Designing a minibinder against translation initiation factor IF-3

A protein surface that mixes nonpolar side chains with charged ones poses an awkward chemical problem. Covering nonpolar groups releases water and is usually favorable, whereas covering a charge is costly unless a partner replaces the water it loses. The site considered here, on bacterial translation initiation factor IF-3, was such a surface, assembled from helix, strand and loop.

Target sequence: MSKHIRVNEQIRAKEVRLIDADGNQAGIVSVREALELADQRELDLVEVSPEANPPVCKLLDFGKYKYQMSKKQAPSKKIDIKEIKIRPQIGIHDLELKVRNIRRFLDEGHKAKVVMFFRGREMARPELGLMVFERLTQMLPGKFNIEMKQKLEGNHITMVIGPSSK

The starting binder, a helical protein of 63 residues: SISPALREELRQELIAGFEEAAREDPGRPEYAEYYRMAREDPAELDRLVDMLLRVNPWRARRQ

Co-folded model of the target and the binder:
Amino acid sequence: MSKHIRVNEQIRAKEVRLIDADGNQAGIVSVREALELADQRELDLVEVSPEANPPVCKLLDFGKYKYQMSKKQAPSKKIDIKEIKIRPQIGIHDLELKVRNIRRFLDEGHKAKVVMFFRGREMARPELGLMVFERLTQMLPGKFNIEMKQKLEGNHITMVIGPSSK
Amino acid sequence: SISPALREELRQELIAGFEEAAREDPGRPEYAEYYRMAREDPAELDRLVDMLLRVNPWRARRQ
């Protein structure tokens, strides 16, 4: 069993055959394009068949993939914290994509850790970032809990959203 | 809790910040929308003040 599985930036090929999260072949794309798709879906780009030409990569949760490979069963559902990164200047379309991913994680029983990184002068204007968090919570459909309100940690603000149980 | 005078000062600071952002980047209509919402929805503005104080408590202590 190989101990070295390349993920994300570890992938050395310039082009890969991409299999999306639903199992559909997305065709041959650049690694850069594949990484962008993985980031948009909050998934990892995993090189599942490095011997192919081009190598075959799949969008999946690498932590879950590794667990399943190291163990045959124990079908226990484990609550995980999924990290979602946003920029203070995120546009509305990209924010909508992040919200959809957050709702999916919450529906799966996971928590969502929303992290906003500031660079340079952005720290002097927290109001733009605060409005993004406000918009995000207004856009998020369904029931949820804010388990950790916005907190400044060095150069970033973090918020944790959890599923709401009835 | 902060004084009513300090809260009003922070409200005006947030409004001015949104106005400046909209002026500096007119190609981003989101910023003009943020400015308008902050002026037109007092409850949302106060929620933003509360969030500002939570992430930057130094503003409460300077006053």
């Amino acid at each position: 069993m190989s101990k070295h599985i390349r993920v994300n930036e570890q992938i050395r090929a310039k082009e890969v055959r991409l299999i999306d999260a639903d199992g559909n072949q997305a065709g041959i794309v650049s690694v850069r394009e594949a990484l962008e798709l993985a980031d948009q879906r909050e998934l990892d780009l995993v090189e599942v068949s490095p011997e192919a030409n081009p190598p075959v990569c799949k969008l999946l949760d690498f932590g879950k993939y590794k667990y399943q490979m190291s163990k045959k069963q124990a079908p226990s559902k484990k609550i995980d914290i999924k990290e979602i990164k946003i920029r203070p200047q995120i546009g509305i379309h990209d924010l909508e994509l992040k919200v959809r991913n957050i709702r999916r994680f919450l529906d799966e029983g996971h928590k969502a850790k929303v992290v906003m990184f500031f660079r340079g002068r952005e720290m002097a204007r927290p109001e733009l970032g605060l409005m993004v968090f406000e918009r995000l919570t207004q856009m998020l459909p369904g029931k949820f809990n804010i388990e950790m309100k916005q907190k400044l940690e060095g150069n970033h603000i973090t918020m944790v959203i959890g599923p709401s149980s009835k | 809790s902060i004084s009513p005078a300090l809260r009003e000062e922070l409200r005006q600071e947030l409004i001015a910040g949104f106005e400046e952002a909209a002026r500096e980047d007119p190609g981003r209509p989101e910023y003009a929308e943020y400015y308008r919402m902050a002026r037109e929805d007092p409850a949302e503005l106060d929620r933003l003040v509360d969030m500002l104080l939570r992430v930057n408590p130094w503003r409460a202590r300077r006053q």

All structures were computed, and every statement about binding was a prediction drawn from a modelled interface, with nothing measured. Each mutant carried one substitution in the binder and was compared with the running best. At the outset this was the starting design, which the model could not place on the target with confidence.

1. L48Y replaced Leu48, in binder helix 3, with a larger aromatic residue bearing a hydroxyl. With the binder's placement uncertain, the leucine had no assignable target partner. The mutant scored below the starting design. Its own placement was also unreliable, so no contact could account for the decline.

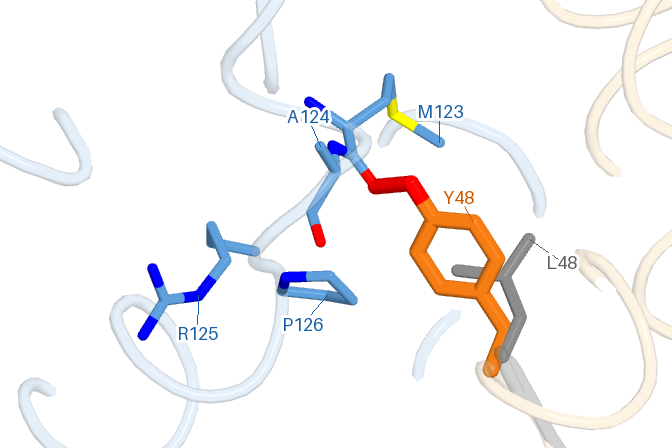
L48Y in superposed models near target Met123, Ala124, Arg125 and Pro126, with the old side chain gray, the new one orange and target residues blue. These views use one predicted model apiece and draw its polar contacts as dashes; the discussion ignores those that don't recur across predictions.

2. Y31M exchanged the ring of Tyr31 in binder helix 2, whose contacts were likewise undefined, for a flexible thioether chain. Predicted affinity decreased. No dependable complex emerged, and it remained open whether the loss of the ring, the hydroxyl or both was responsible.

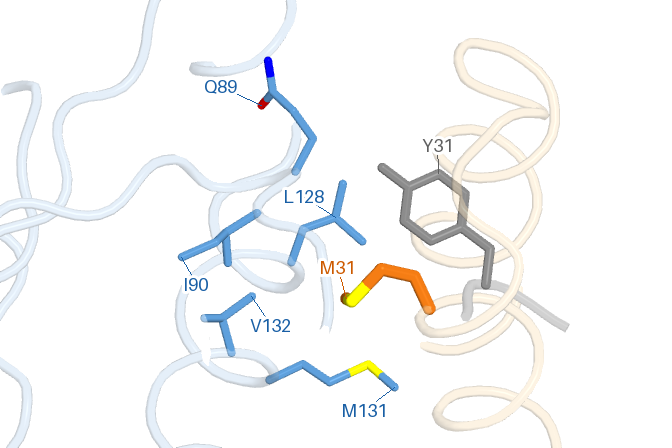
Y31M with target Gln89, Ile90, Leu128, Met131 and Val132.

3. In M51I, the unbranched Met51 of binder helix 3, with no established partner, became a β-branched isoleucine. This mutant ranked lower and still lacked a settled binding mode. Isoleucine is shorter and less adaptable than methionine, but the model could not show whether that mattered.

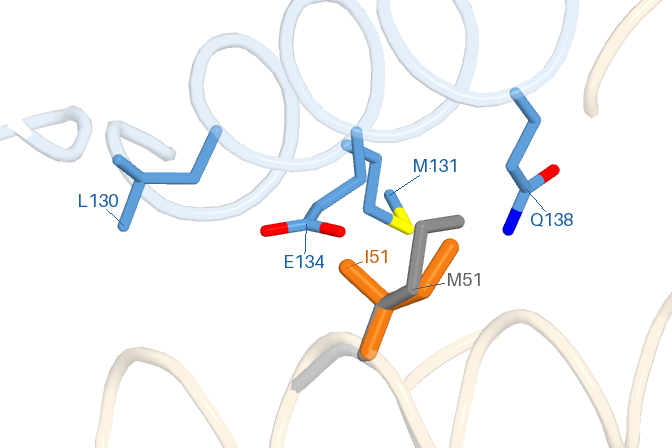
M51I in superposed models, alongside target Leu130, Met131, Glu134 and Gln138.

4. F18L kept a nonpolar side chain in binder helix 1 but removed the ring of Phe18, which had no trustworthy contacts in the starting model. The modelled interaction got weaker. Leu18 could not be located against the target either, although the result suggested that nonpolar character alone was insufficient here.

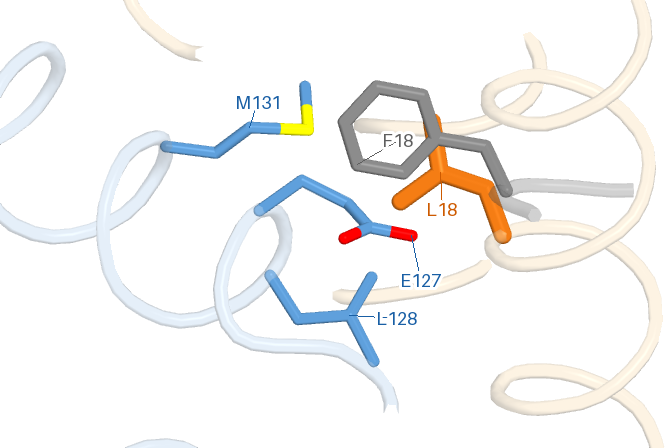
F18L beside target Glu127, Leu128 and Met131.

5. F18A cut the same phenylalanine, still without defined partners, back to a methyl group. By the model, the mutant was less likely to bind, and its docking stayed uncertain. Since alanine favors helices, lost side-chain bulk seemed a better explanation than a disturbed helical backbone.

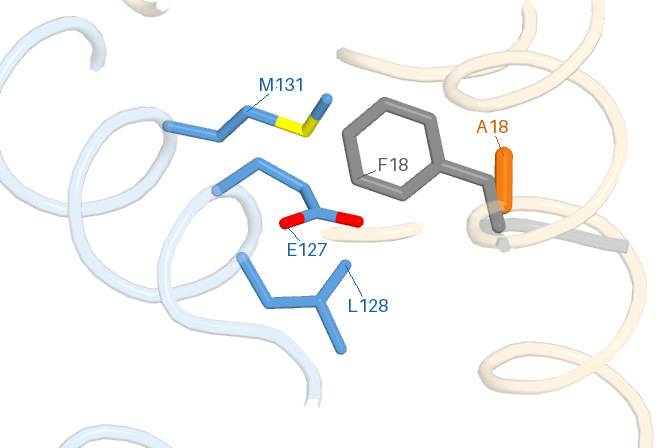
F18A and the neighboring target residues Glu127, Leu128 and Met131.

6. L14Y put a phenolic ring in place of Leu14 in binder helix 1, another residue whose target contacts were unknown. It scored below the running best. The model again offered no firm arrangement of the two chains, leaving the result without a structural explanation.

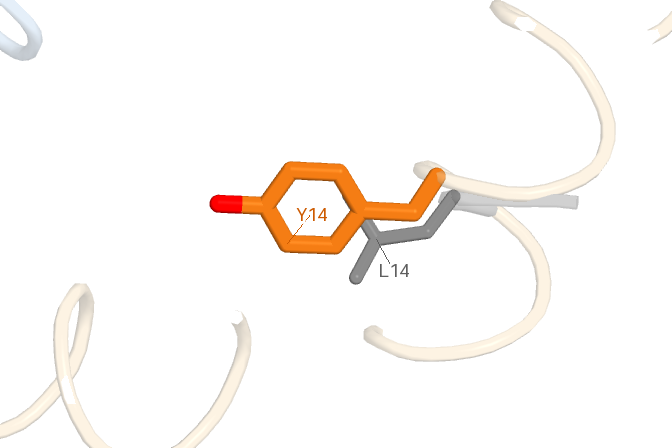
L14Y in superposed models, with no target residue near enough to be drawn.

7. E20Y removed a negative charge from binder helix 1 and added an aromatic ring. No partner could be assigned to Glu20 beforehand. Predicted affinity fell, and the complex remained poorly defined. Glutamate supports helix formation and can attract basic residues, but neither role could be demonstrated here.

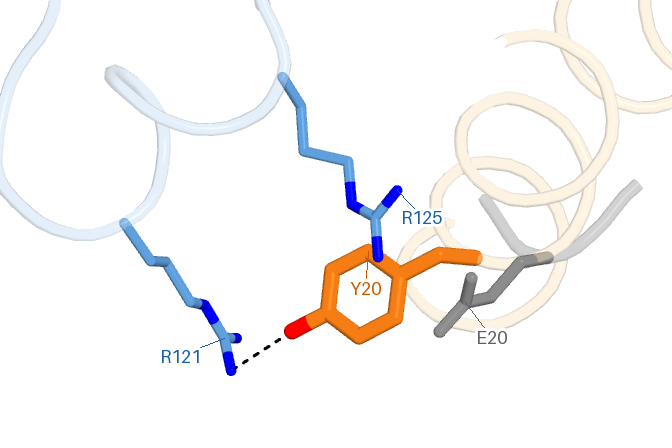
E20Y with target Arg121 and Arg125.

8. Y31G deleted the side chain of Tyr31 altogether, its place at the interface still undetermined. The mutant ranked lower, with no credible docking to inspect. Glycine offers almost no packing surface and tends to loosen helices, and either effect might have added to the loss of the tyrosine's own chemistry.

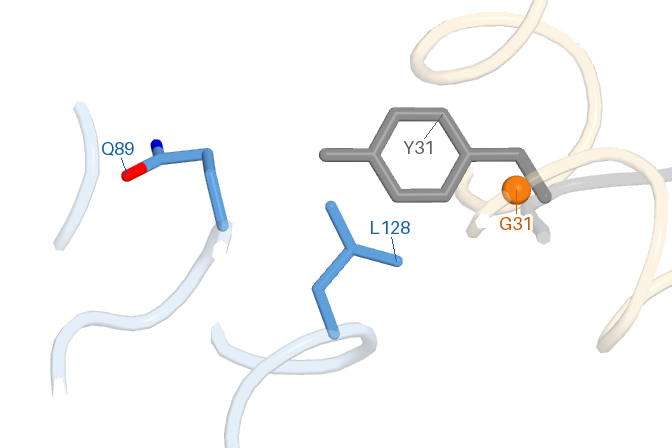
G31 of the Y31G mutant and the original tyrosine, near target Gln89 and Leu128.

9. E24H swapped the carboxylate of Glu24, in binder helix 1, for a mostly neutral imidazole. The glutamate had no reliably modelled partner. The predicted interaction weakened, and the binder's position stayed unresolved. The negative charge may have been useful, though no contact could confirm this. The starting design remained the running best.

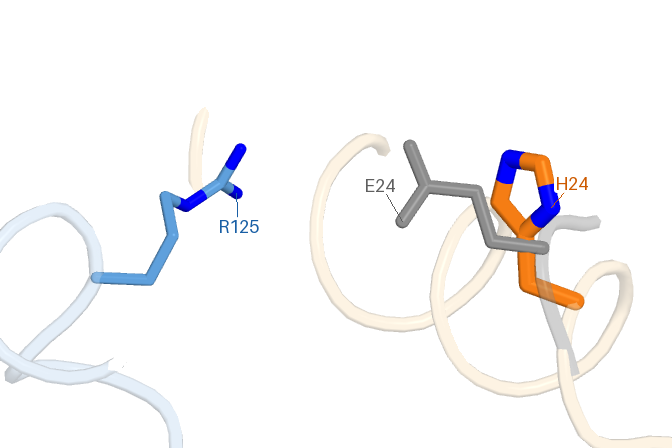
E24H next to target Arg125.

10. L14I changed Leu14 of binder helix 1, which had no defined contact, into its isomer, moving the branch point next to the backbone. This mutant scored far above the starting design and became the running best. The model now placed the binder confidently, with Ile14 resting against target Glu127. That contact alone hardly explained so large a gain. Given that tyrosine had fared worse here, a compact branched shape may have helped helix 1 settle against the rest of the binder and the target.

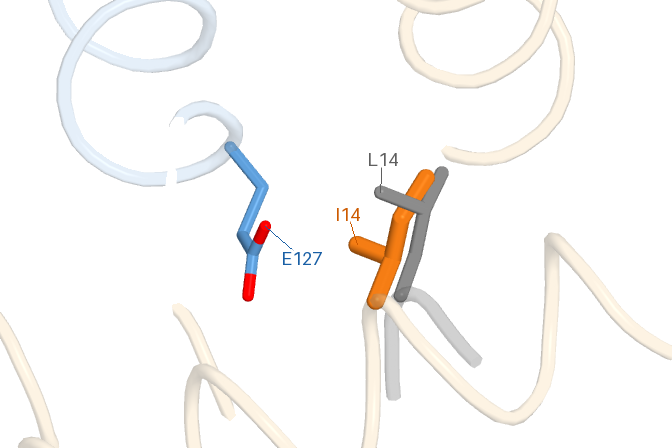
L14I beside target Glu127.

11. G17Y, made with Ile14 in place, added a large side chain to binder helix 1 where Gly17 had only grazed target Arg125 and Glu127. Predicted affinity decreased sharply, and the model lost confidence in the complex. The likely reason was steric: the helix passed close to the target here, and a tyrosine ring probably had no room. A glycine with little contact can still matter by allowing a close approach.

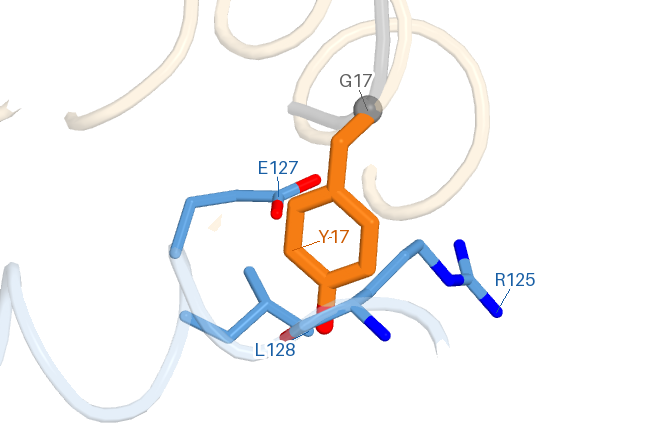
G17Y in superposed models, with target Arg125, Glu127 and Leu128.

12. F18V put a small β-branched residue in place of binder Phe18, which in the running best lay against target Glu127, Leu128 and Met131. The mutant ranked lower. Val18 reached only Met131, and a new contact between binder Tyr34 and target Val132 did not compensate. Together with the leucine and alanine results, this suggested that the broad phenyl ring spanned a patch that smaller side chains could not cover.

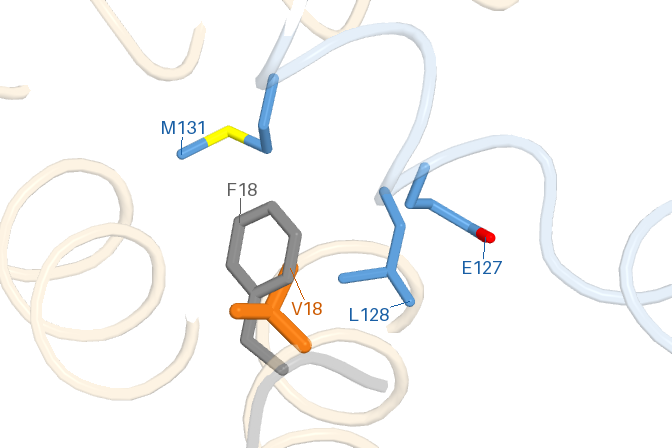
F18V among target Glu127, Leu128 and Met131.

13. Y31F removed only the hydroxyl from binder Tyr31, whose side chain leaned on target Leu128. The modelled interaction became weaker. Phe31 still touched Leu128, so the contacts did not explain the difference. Methionine, glycine and phenylalanine all lack the hydroxyl and all fared worse, which pointed to some role for it, although no hydrogen bond from it to the target was identified.

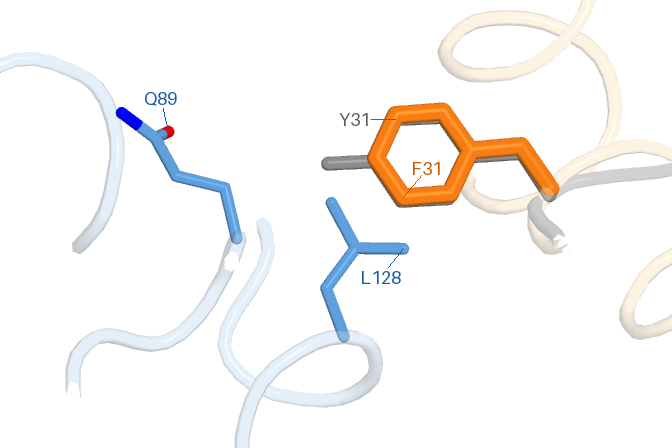
Y31F with target Gln89 and Leu128.

14. Y34W enlarged the ring system of Tyr34, in binder helix 2, which had been in contact with target Met131. Predicted affinity increased, and this mutant became the running best. Trp34 covered target Leu128 as well as Met131, so the larger indole plausibly buried more nonpolar surface. Contacts in binder helix 3 changed too: Met51 met target Glu134, while Val55 and Asn56 met target Leu152. Binder Glu44 lost a hydrogen bond to target Gln138, but it also ceased to press against the like-charged target Glu134, which may have contributed to the gain.

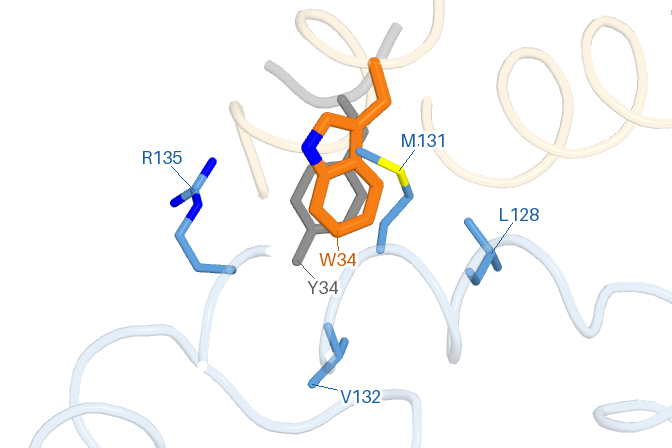
Y34W with target Leu128, Met131, Val132 and Arg135.

15. E44L, made on the design carrying Ile14 and Trp34, replaced an acidic residue of binder helix 3 with a nonpolar one. Glu44 no longer had a persistent target contact. By the model, the mutant was far more likely to bind, and it took over as the running best. Leu44 packed against target Met131 and Glu134. A leucine could cover the methionine and the aliphatic part of the glutamate without bringing two negative charges together, which probably accounted for much of the gain. Elsewhere, binder Glu20, Leu48 and Met51 gained contacts with target Arg125, Leu130 and Gln150, respectively. The improvement came despite the loss of a salt bridge from binder Glu33 to target Arg135, and of the contacts of binder Met51 with target Glu134 and binder Val55 with target Leu152.

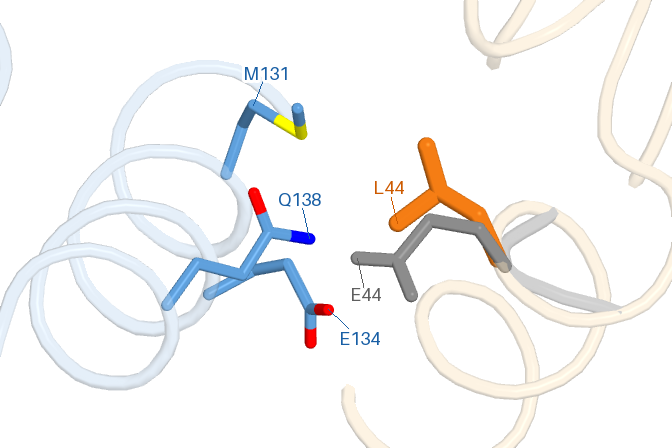
E44L in superposed models, near target Met131, Glu134 and Gln138.

16. R54W substituted an indole for Arg54 in binder helix 3. The arginine had lain against target Lys149, a like charge, while hydrogen bonding to both the backbone and the side chain of target Gln150. The mutant scored below the running best. Trp54 touched Lys149 and Gln150 and kept the backbone hydrogen bond, but the bond to the glutamine side chain disappeared, as did the contact of binder Val55 with target Lys151. These losses apparently outweighed any relief of repulsion, perhaps because water had already screened the charges.

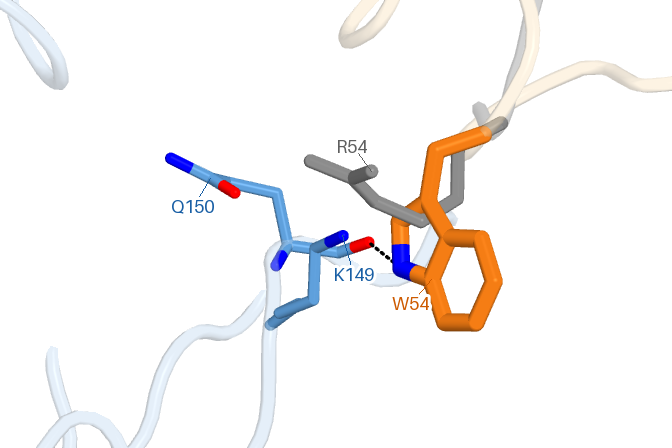
R54W alongside target Lys149 and Gln150.

17. L52Y introduced an aromatic ring at Leu52 of binder helix 3, which had sat against target Pro126 and Leu130. Predicted affinity was essentially unchanged, and the running best kept its leucine. Tyr52 touched the same residues, while binder Arg54 lost its hydrogen bond to the backbone of target Gln150 and binder Val55 left target Leu130. The position seemed to tolerate extra bulk without any net benefit.

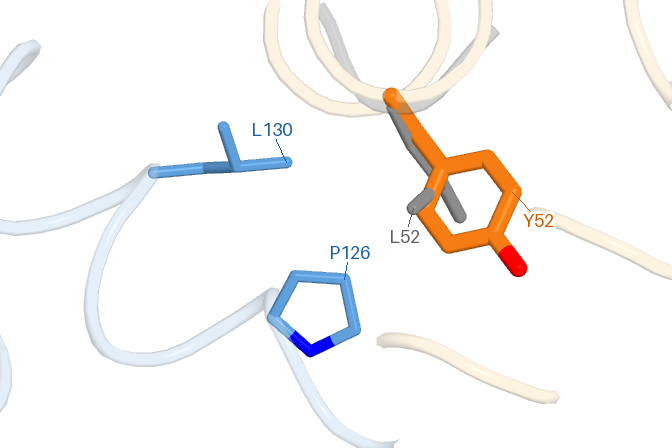
L52Y with target Pro126 and Leu130.

The best design overall carried L14I, Y34W and E44L. It ranked far higher than the starting design and had a confidently predicted interface.

Final sequence: SISPALREELRQEIIAGFEEAAREDPGRPEYAEWYRMAREDPALLDRLVDMLLRVNPWRARRQ

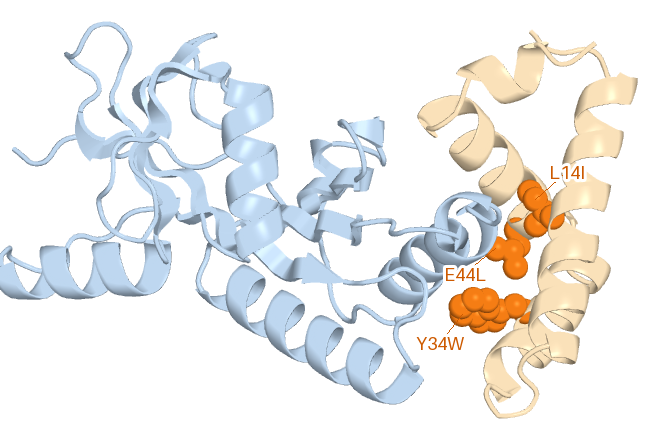
The whole final complex, with the target pale blue, the binder pale orange and the side chains that differ from the start as orange spheres.

Taken together, the predictions favored nonpolar coverage of the target helix bearing Leu128, Leu130 and Met131. On the binder, this meant the aromatic Phe18 and Trp34 over target Leu128 and Met131, Tyr31 with its hydroxyl retained beside Leu128, a compact Ile14 at Glu127, and Leu44 against Met131 and Glu134. Binder Ala21 and Met37 filled out this patch, while Leu48, Met51, Leu52 and Val55 gathered around target Leu130, with Val55 extending to Gln150, Lys151 and Ile157.

Around this center, the model favored complementary polar groups. Binder Glu24 formed a salt bridge with target Arg125, which Glu20 also touched, and binder Arg47 formed one with target Glu134. Binder Arg28 hydrogen bonded to the backbone of target Gln89 and Ile90, and binder Arg54 to Gln150. Of these, Arg28 and Arg47 were never varied, so their value was inferred from contacts alone. The predictions argued against a bulky residue at binder position 17, a smaller one at 18, an acidic one at 44 near target Glu134, and aromatic replacements for the polar residues at 20, 24 and 54.